The target was a DNA-binding protein from a Pseudomonadota bacterium, possibly a single domain of it.

Target sequence: MVEYLSEKALAKRWGIDFRTLQKWRCQGIGPPFIKIGIAVRYTPQSIKKFEKEHMHSATNNRRFSHKKNSSTTKK

Starting antibody Fv, with heavy (HC) and light (LC) chains each numbered sequentially: VH: EVQLVESGPGLVQPSQSLSITCTVSGFSLTSANVHWVRQSPGKGLEWLGVIWSNGDTEYNAAFISRLSITKDNSKSQVFFKMNSLQPNDTAVYYCDRSTMGIAGLDYWGQGTLVTVSA VL: DVLMTQSPLSLPVSLGDQASISCRSSQTSSGIIDASILEWYLQKPGQSPKLLIYKNSNRYYGVPDRFSGSGSGTDFTLKISRVEAEDLGVYYCFQISEDSYTFGGGTKLEIK

A model of the two together, with the target as the first chain:
């Protein structure tokens, strides 16, 4: 039936830190999510839609650029 | 009705600090984020930073050494402070709202002109 | 250090024309998922910018359906199917990514 992914499971699927998903939720730019109690969950439908719209397709020029922060959290 | 209103000094001397207060109404600062954006003829629109609903801040790297954003949720006020102003900091300064659902800057203040002169 | 390049800088039109405004991001991917989104704003003379399009293609509340946003990755387009006088002004794109928030330089839509 419907398999709901936790943020850690989704982060593992995408090879990213789960804290990146937390920041994307704060920014409003990541995949849609739902809450079941206090738990954040992602539906397979929202994940597949997001992958279709936001995943890089195969290219001749696969590179992982060295990312320089253009903004920094300050406490 | 959602509103943001900037209140600033108008004129600032070179090397002095700028303080602007953004007063919000029609929403709670605990349920929305406030961004700061400036607009100048030379540089157009520039994003400066944000204070998130939980109070954390994020700054444009070019400004982080001289910019501080704070807020008082109970007064519905956000405070913008930028140090060491120079003439090229002359701009209209805006405070803007965003929320998780839209992410965009859906409400803007009217802006306040800040002029840096000798 | 993302640069957003808009073209054209100025777009003269007649009322009723179709208009197309382009925005290109210099952002390079840091991984297989790009969560960045693009937004479009209109600033009319003497006013603050107003949100038109969010998350690449969604019209904000009250925005007429003659406005449409499209594109993904690094290339984005705003189209106005039939320009009206109220559409004149300066259009800005704005890209939000995990740690970058960048406006384009603007495109002025004006009467021929």
């Amino acid at each position: 039936m419907v398999e709901y992914l936790s943020e850690k499971a989704l982060a593992k699927r995408w090879g990213i830190d789960f804290r990146t998903l937390q920041k994307w939720r704060c920014q409003g730019i990541g995949p849609p999510f739902i809450k079941i109690g206090i738990a954040v969950r992602y539906t397979p439908q929202s994940i597949k839609k997001f992958e279709k719209e936001h995943m890089h397709s195969a290219t001749n020029n696969r590179r992982f650029s060295h990312k320089k922060n253009s903004s920094t959290t300050k406490k | 009705e959602v509103q943001l209103v900037e209140s600033g000094p108008g004129l600032v001397q070179p090397s002095q600090s700028l303080s602007i207060t953004c007063t919000v109404s029609g929403f709670s600062l605990t349920s929305a984020n406030v961004h700061w954006v400036r607009q100048s003829p030379g540089k157009g629109l520039e994003w400066l930073g944000v204070i998130w609903s939980n109070g954390d801040t994020e700054y444009n790297a070019a400004f982080i050494s001289r910019l501080s954003i704070t807020k008082d949720n109970s007064k519905s006020q956000v405070f913008f402070k930028m140090n060491s102003l120079q003439p090229n900091d002359t701009a209209v300064y805006y405070c803007d709202r965003s929320t998780m659902g839209i992410a965009g800057l859906d409400y803007w203040g009217q802006g306040t002109l800040v002029t840096v002169s000798a | 250090d993302v640069l957003m390049t808009q073209s054209p800088l100025s777009l003269p039109v007649s009322l009723g024309d179709q208009a197309s405004i382009s925005c290109r991001s210099s952002q390079t991917s840091s991984g297989i998922i790009d969560a960045s989104i693009l937004e479009w704003y209109l600033q009319k003379p003497g006013q603050s910018p107003k949100l038109l399009i969010y998350k690449n293609s969604n019209r904000y509340y009250g925005v007429p359906d003659r406005f449409s946003g499209s594109g993904s990755g690094t290339d984005f387009t705003l189209k106005i199917s039939r320009v009206e006088a109220e559409d004149l002004g300066v259009y800005y794109c704005f890209q939000i990514s995990e740690d970058s928030y960048t406006f384009g330089g603007g495109t002025k839509l004006e009467i021929k």

Every structure and outcome here reflects a computed view of the interface, not a laboratory measurement.

## Candidate 1: LC K55S

LC K55, in CDR-L2, hydrogen-bonded to the backbone of target G28. K55S was evaluated for its effect on predicted binding, and the call was unfavorable. The complex could not be modelled reliably. Serine was probably too short to reach that backbone. The starting design remained the reference.

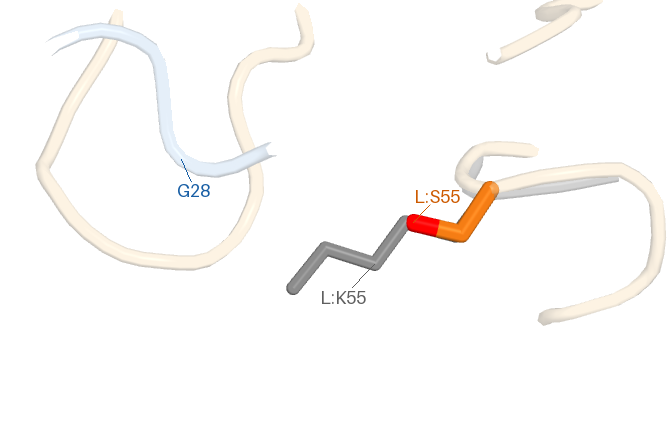
LC K55S overlaid on the reference pose near target G28, with the old side chain gray, the new one orange and target residues blue. In every panel, a dashed line is a polar contact in that particular model; the text counts only contacts that most of the models share.

## Candidate 2: HC D56W + HC M100T

HC D56 (CDR-H2) formed a salt bridge with target K75, and HC M100 (CDR-H3) lay against target C26. The pair made for a better predicted binder and became the reference. HC W56 only grazed target K75, and HC T100 brushed target R25, C26 and G28. LC E98 gained contact with target T20, while several HC contacts with target S71 and K74 disappeared. These changes did not readily explain the gain, and neither mutation was tested alone.

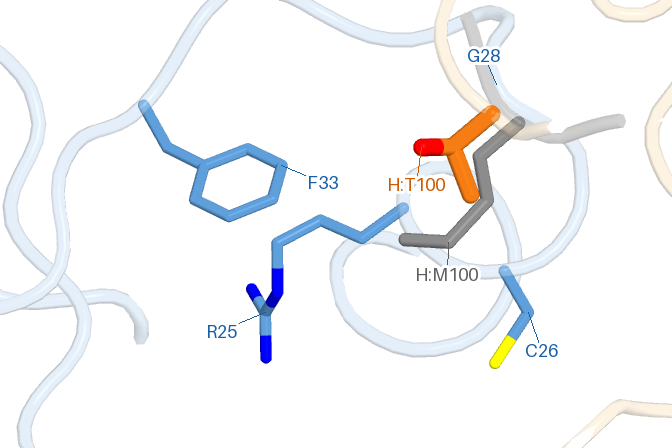
HC M100T with target R25, C26, G28 and F33.

## Candidate 3: LC D34E + LC K55F

LC D34 (CDR-L1) hydrogen-bonded through its backbone to target H54 and touched target H56, while LC K55 bonded to target G28. Predicted affinity diminished, and the pair was dropped. No dependable pose emerged. Phenylalanine, like serine, could not reproduce lysine's long-reaching hydrogen bond donor, although D34E may also have contributed.

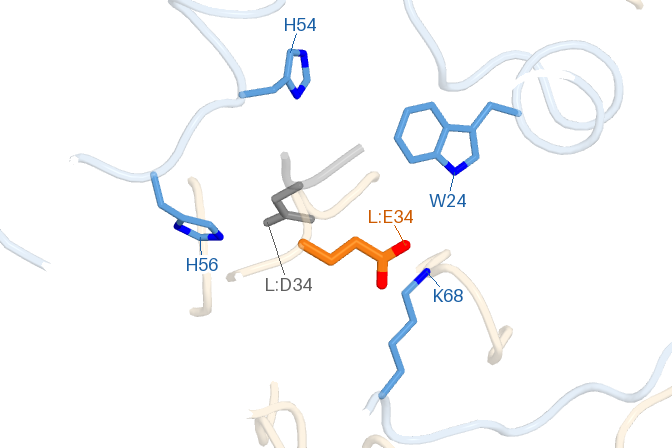
LC D34E overlaid on the reference pose, with target W24, H54, H56 and K68.

## Candidate 4: LC I33N + LC S100Q

LC I33 (CDR-L1) nestled among target W14, W24, F50 and M55, whereas LC S100 (CDR-L3) hardly reached target S71. The call on predicted binding was strongly unfavorable, and the reference stood. The antibody could not be placed with confidence. Putting a polar amide in that hydrophobic cluster seemed the likelier cause, but the mutations were not separated.

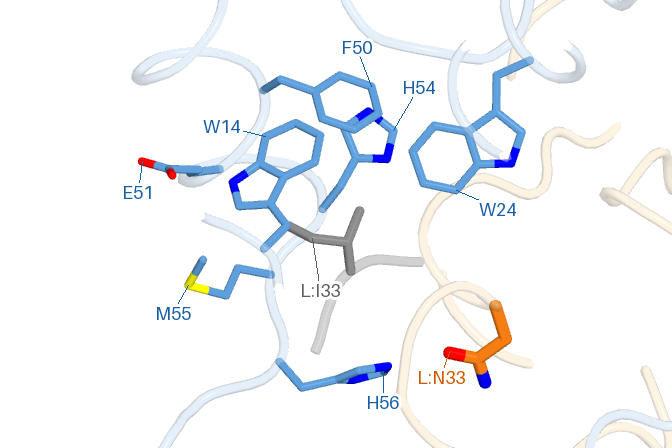
LC I33N overlaid on the reference pose, with target W14, W24, F50, E51, H54, M55 and H56.

## Candidate 5: LC E98T

LC E98 (CDR-L3) lay against target T20, K23 and W24, hydrogen-bonding to T20 and, through its own backbone, to K23 and Q27. E98T made for a better predicted binder and joined the reference. Threonine kept both backbone bonds and added a hydrogen bond to target W24, suggesting that a compact hydroxyl suited the spot beside the indole better than a long carboxylate. CDR-H2 also gained contacts with target S71, T73 and K74.

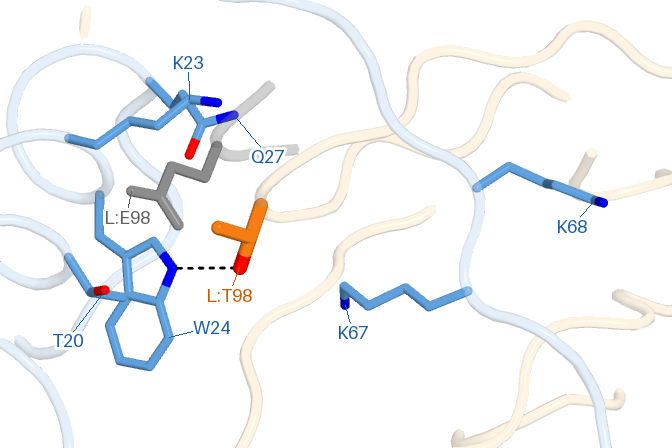
LC E98T with target T20, K23, W24, Q27, K67 and K68.

## Candidate 6: LC S97V

The backbone of LC S97 (CDR-L3) hydrogen-bonded to target Q27. With S97V, computed affinity fell below the reference, so serine stayed. Valine preserved that bond, but the one from LC K55 to target G28 vanished. The branched side chain may have disturbed its neighbors, at a cost that a few new contacts elsewhere did not repay.

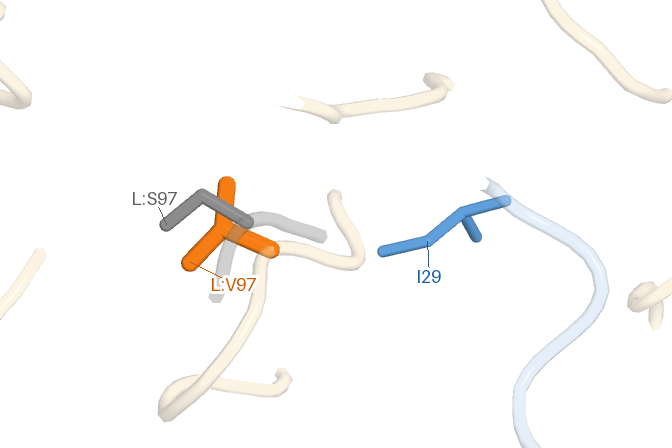
LC S97V with target I29.

## Candidate 7: LC A35L

LC A35 (CDR-L1) rested on target W24 and I29. A35L was evaluated for predicted binding, judged unfavorable and discarded. Leucine additionally reached target F50 and H54, but the pose shifted and CDR-H2 lost backbone bonds to target S71 and T73. The extra bulk probably fitted only by displacing the antibody.

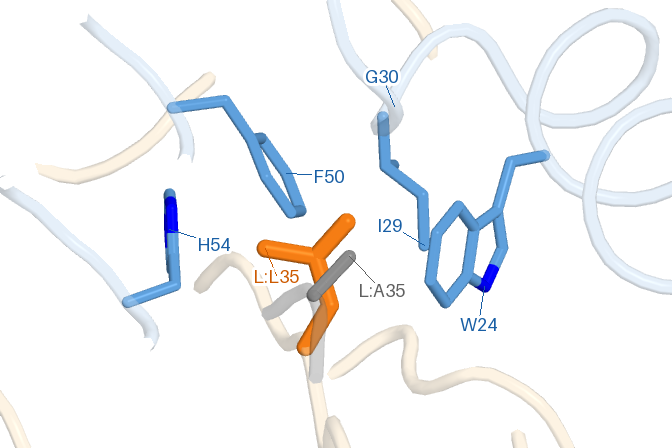
LC A35L with target W24, I29, G30, F50 and H54.

## Candidate 8: HC T57H + LC T98E

HC T57 (CDR-H2) paired backbone to backbone with target T73, and LC T98 hydrogen-bonded to target K23, W24 and Q27. The combination made for a worse predicted binder and was not kept. In a shifted pose, HC H57 merely leaned on target T73, LC E98 retained only the bond to target K23, and LC D99 lost its salt bridge to that lysine. This agreed with the earlier preference for threonine at LC 98, though histidine may have shared the blame.

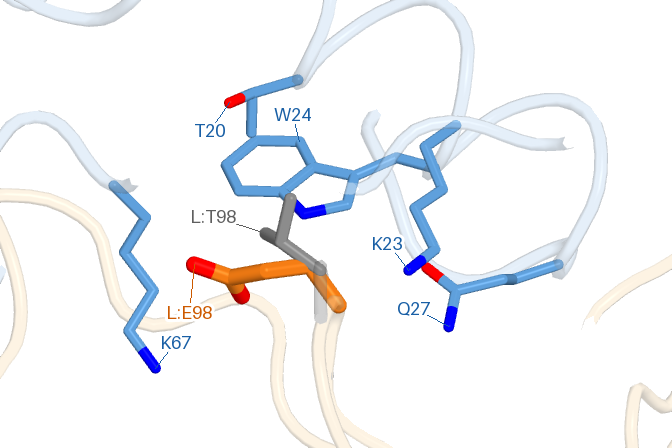
LC T98E with target T20, K23, W24, Q27 and K67.

## Candidate 9: HC W52Y + LC I32P

HC W52 (CDR-H2) covered target C26 and Q27, and LC I32 (CDR-L1) shared a backbone hydrogen bond with target H56. Predicted affinity improved, and both mutations entered the reference. Tyrosine kept tryptophan's partners. Proline, which has no backbone NH, traded the hydrogen bond for packing against target I16 and F64. HC N33 gained a bond to the target C26 backbone and HC T100 settled onto target G28, while bonds to target S71 and T73 lapsed. Either the new hydrophobic contacts or a closer HC fit could have explained the gain.

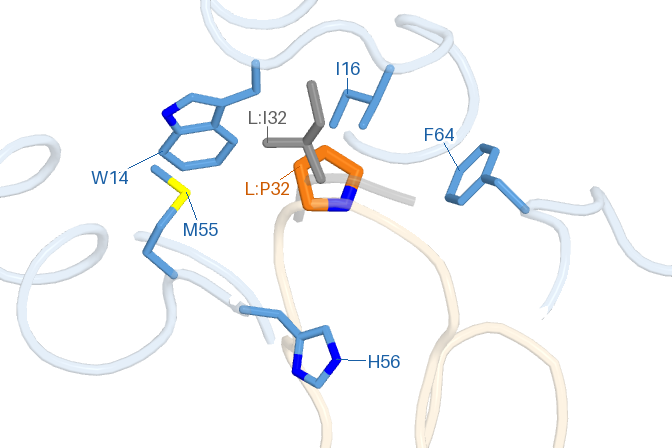
LC I32P with target W14, I16, M55, H56 and F64.

## Candidate 10: LC D34E + LC Y101N

LC D34 held target H54 through backbone hydrogen bonds, and LC Y101 (CDR-L3) bonded to target Q27. The call on modelled binding was unfavorable, leaving the reference unchanged. The antibody moved, LC E34 lost the backbone-to-backbone bond, and LC I33 left target W24. LC N101 scarcely reached target Q27, probably because it was too short. Either mutation could have been responsible.

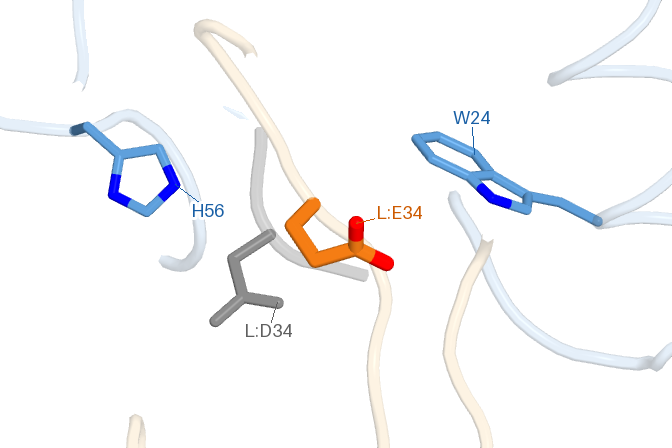
LC D34E with target W24 and H56, the old binder overlaid on the new pose.

## Candidate 11: LC G31E + LC D99S

LC G31 (CDR-L1) grazed target H56, and LC D99 (CDR-L3) formed a salt bridge with target K23. The pair made for an essentially unchanged predicted binder and was not adopted. LC E31 only brushed target I16 and N61, and LC S99 kept a faint contact with target K23. The salt bridge appeared dispensable, unless G31E offset its loss.

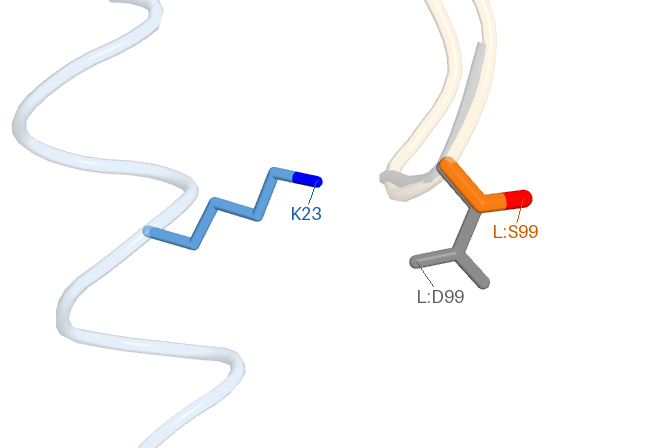
LC D99S with target K23, the old binder overlaid on the new pose.

## Candidate 12: LC D34N + LC I96L

LC D34 bonded to target H54, and LC I96 (CDR-L3) sat against target I29. Predicted affinity diminished versus the reference, which was kept. Leucine maintained its contact, while asparagine reached target T59 but lost the backbone pairing with target H54. The pose shifted and LC I33 again left target W24, hinting that aspartate helped hold CDR-L1 in shape.

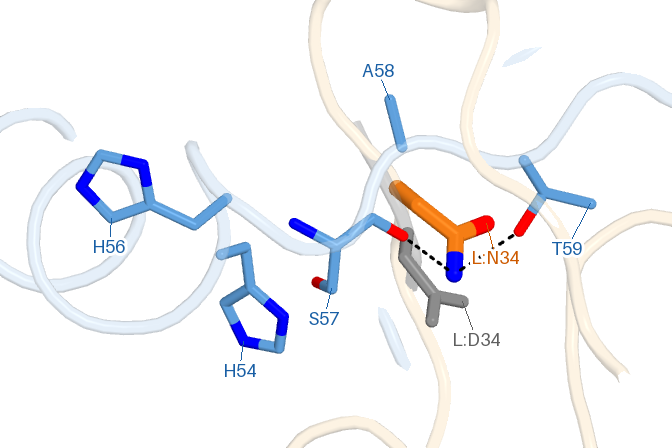
LC D34N with target H54, H56, S57, A58 and T59.

## Candidate 13: HC W56S + LC P32A

HC W56 touched target C26, and LC P32 lay against target I16 and F64. The call on predicted binding was neutral, and the reference stood. In an altered pose, serine made no lasting contact and alanine skimmed target H54, M55 and H56. Neither old side chain's packing therefore seemed essential, although each had arrived in a favorable pair.

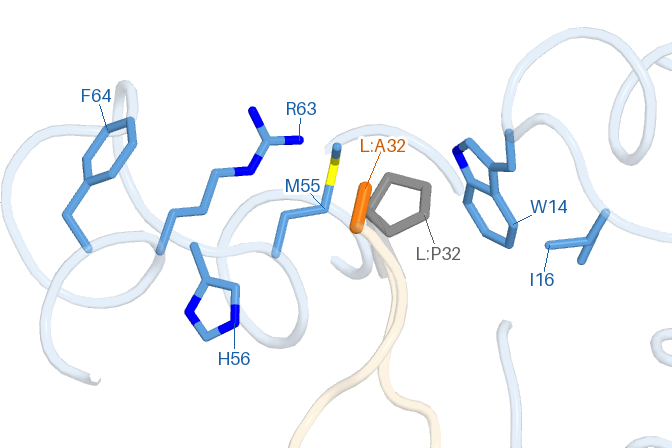
LC P32A with target W14, I16, M55, H56, R63 and F64.

## Candidate 14: LC S29G + LC A35P

LC S29 (CDR-L1) was in marginal contact with target H56, and LC A35 rested on target W24 and I29. The pair made for about the same predicted binder and was not carried forward. The pose moved, glycine's backbone bonded to target H56, and proline kept alanine's partners. Compact proline apparently fitted where leucine had not, though S29G may have compensated.

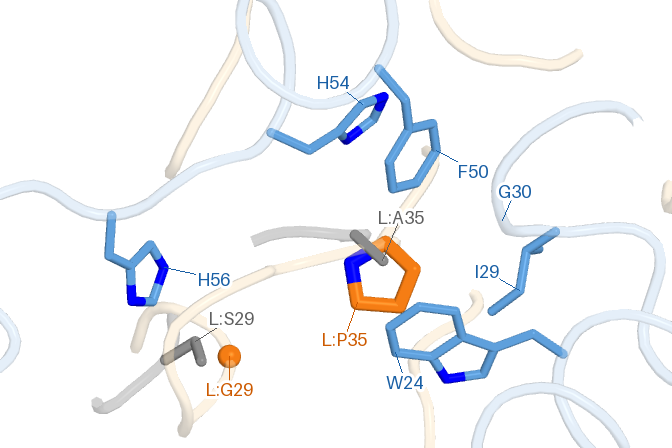
LC A35P + LC S29G with target W24, I29, G30, F50, H54 and H56.

## Candidate 15: LC I33V

LC I33 occupied the cluster of target W14, W24, F50 and M55. With I33V, predicted affinity was retained, and the reference kept isoleucine. Valine touched the same residues. Taken with the asparagine candidate, this suggested that hydrophobic character mattered more than one extra carbon.

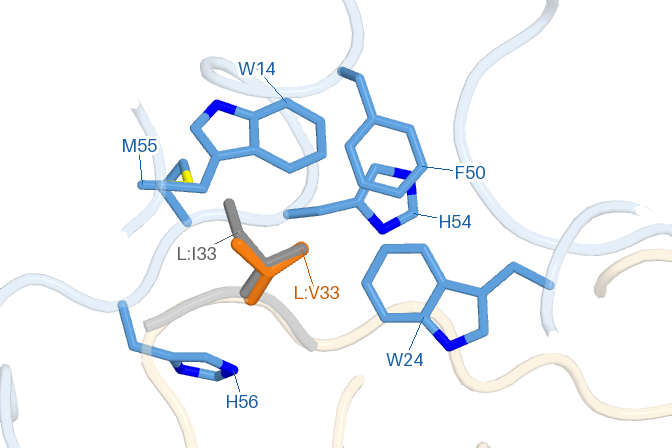
LC I33V with target W14, W24, F50, H54, M55 and H56.

## What the predictions favored

Candidate 9 was the best overall, carrying HC W52Y + D56W + M100T and LC I32P + E98T. It was predicted to bind far better than the start, with a confidently modelled interface.

Final sequence: VH: EVQLVESGPGLVQPSQSLSITCTVSGFSLTSANVHWVRQSPGKGLEWLGVIYSNGWTEYNAAFISRLSITKDNSKSQVFFKMNSLQPNDTAVYYCDRSTTGIAGLDYWGQGTLVTVSA VL: DVLMTQSPLSLPVSLGDQASISCRSSQTSSGPIDASILEWYLQKPGQSPKLLIYKNSNRYYGVPDRFSGSGSGTDFTLKISRVEAEDLGVYYCFQISTDSYTFGGGTKLEIK

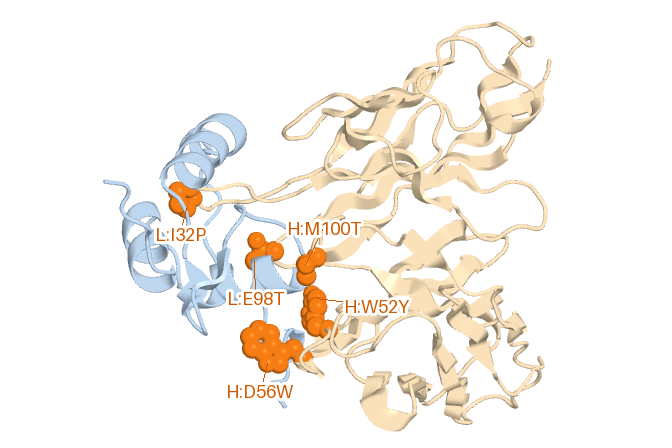
The whole final complex, with the target pale blue, the binder pale orange and side chains that differ from the start as orange spheres.

The predictions favored an interface carried largely by the LC. CDR-L1 did best with a branched hydrophobic residue at LC 33 against target W14, W24, F50 and M55, and a compact one at LC 35 against target W24 and I29. Aspartate seemed preferred at LC 34, beside target H54, although it was never changed alone.

Around this core, the favored design made hydrogen bonds from LC K55 to target G28, LC T98 to target W24, and LC Y101 and the LC S97 backbone to target Q27. An aromatic residue at HC 52 covered target C26 and Q27. LC 29, 31, 32 and 99 and HC 56 appeared tolerant, and contacts with the target's C-terminal tail were not required.

The predictions argued against a polar residue at LC 33, bulk at LC 35, valine at LC 97, glutamate at LC 98 and replacing LC K55, and more tentatively against replacing LC D34 or LC Y101.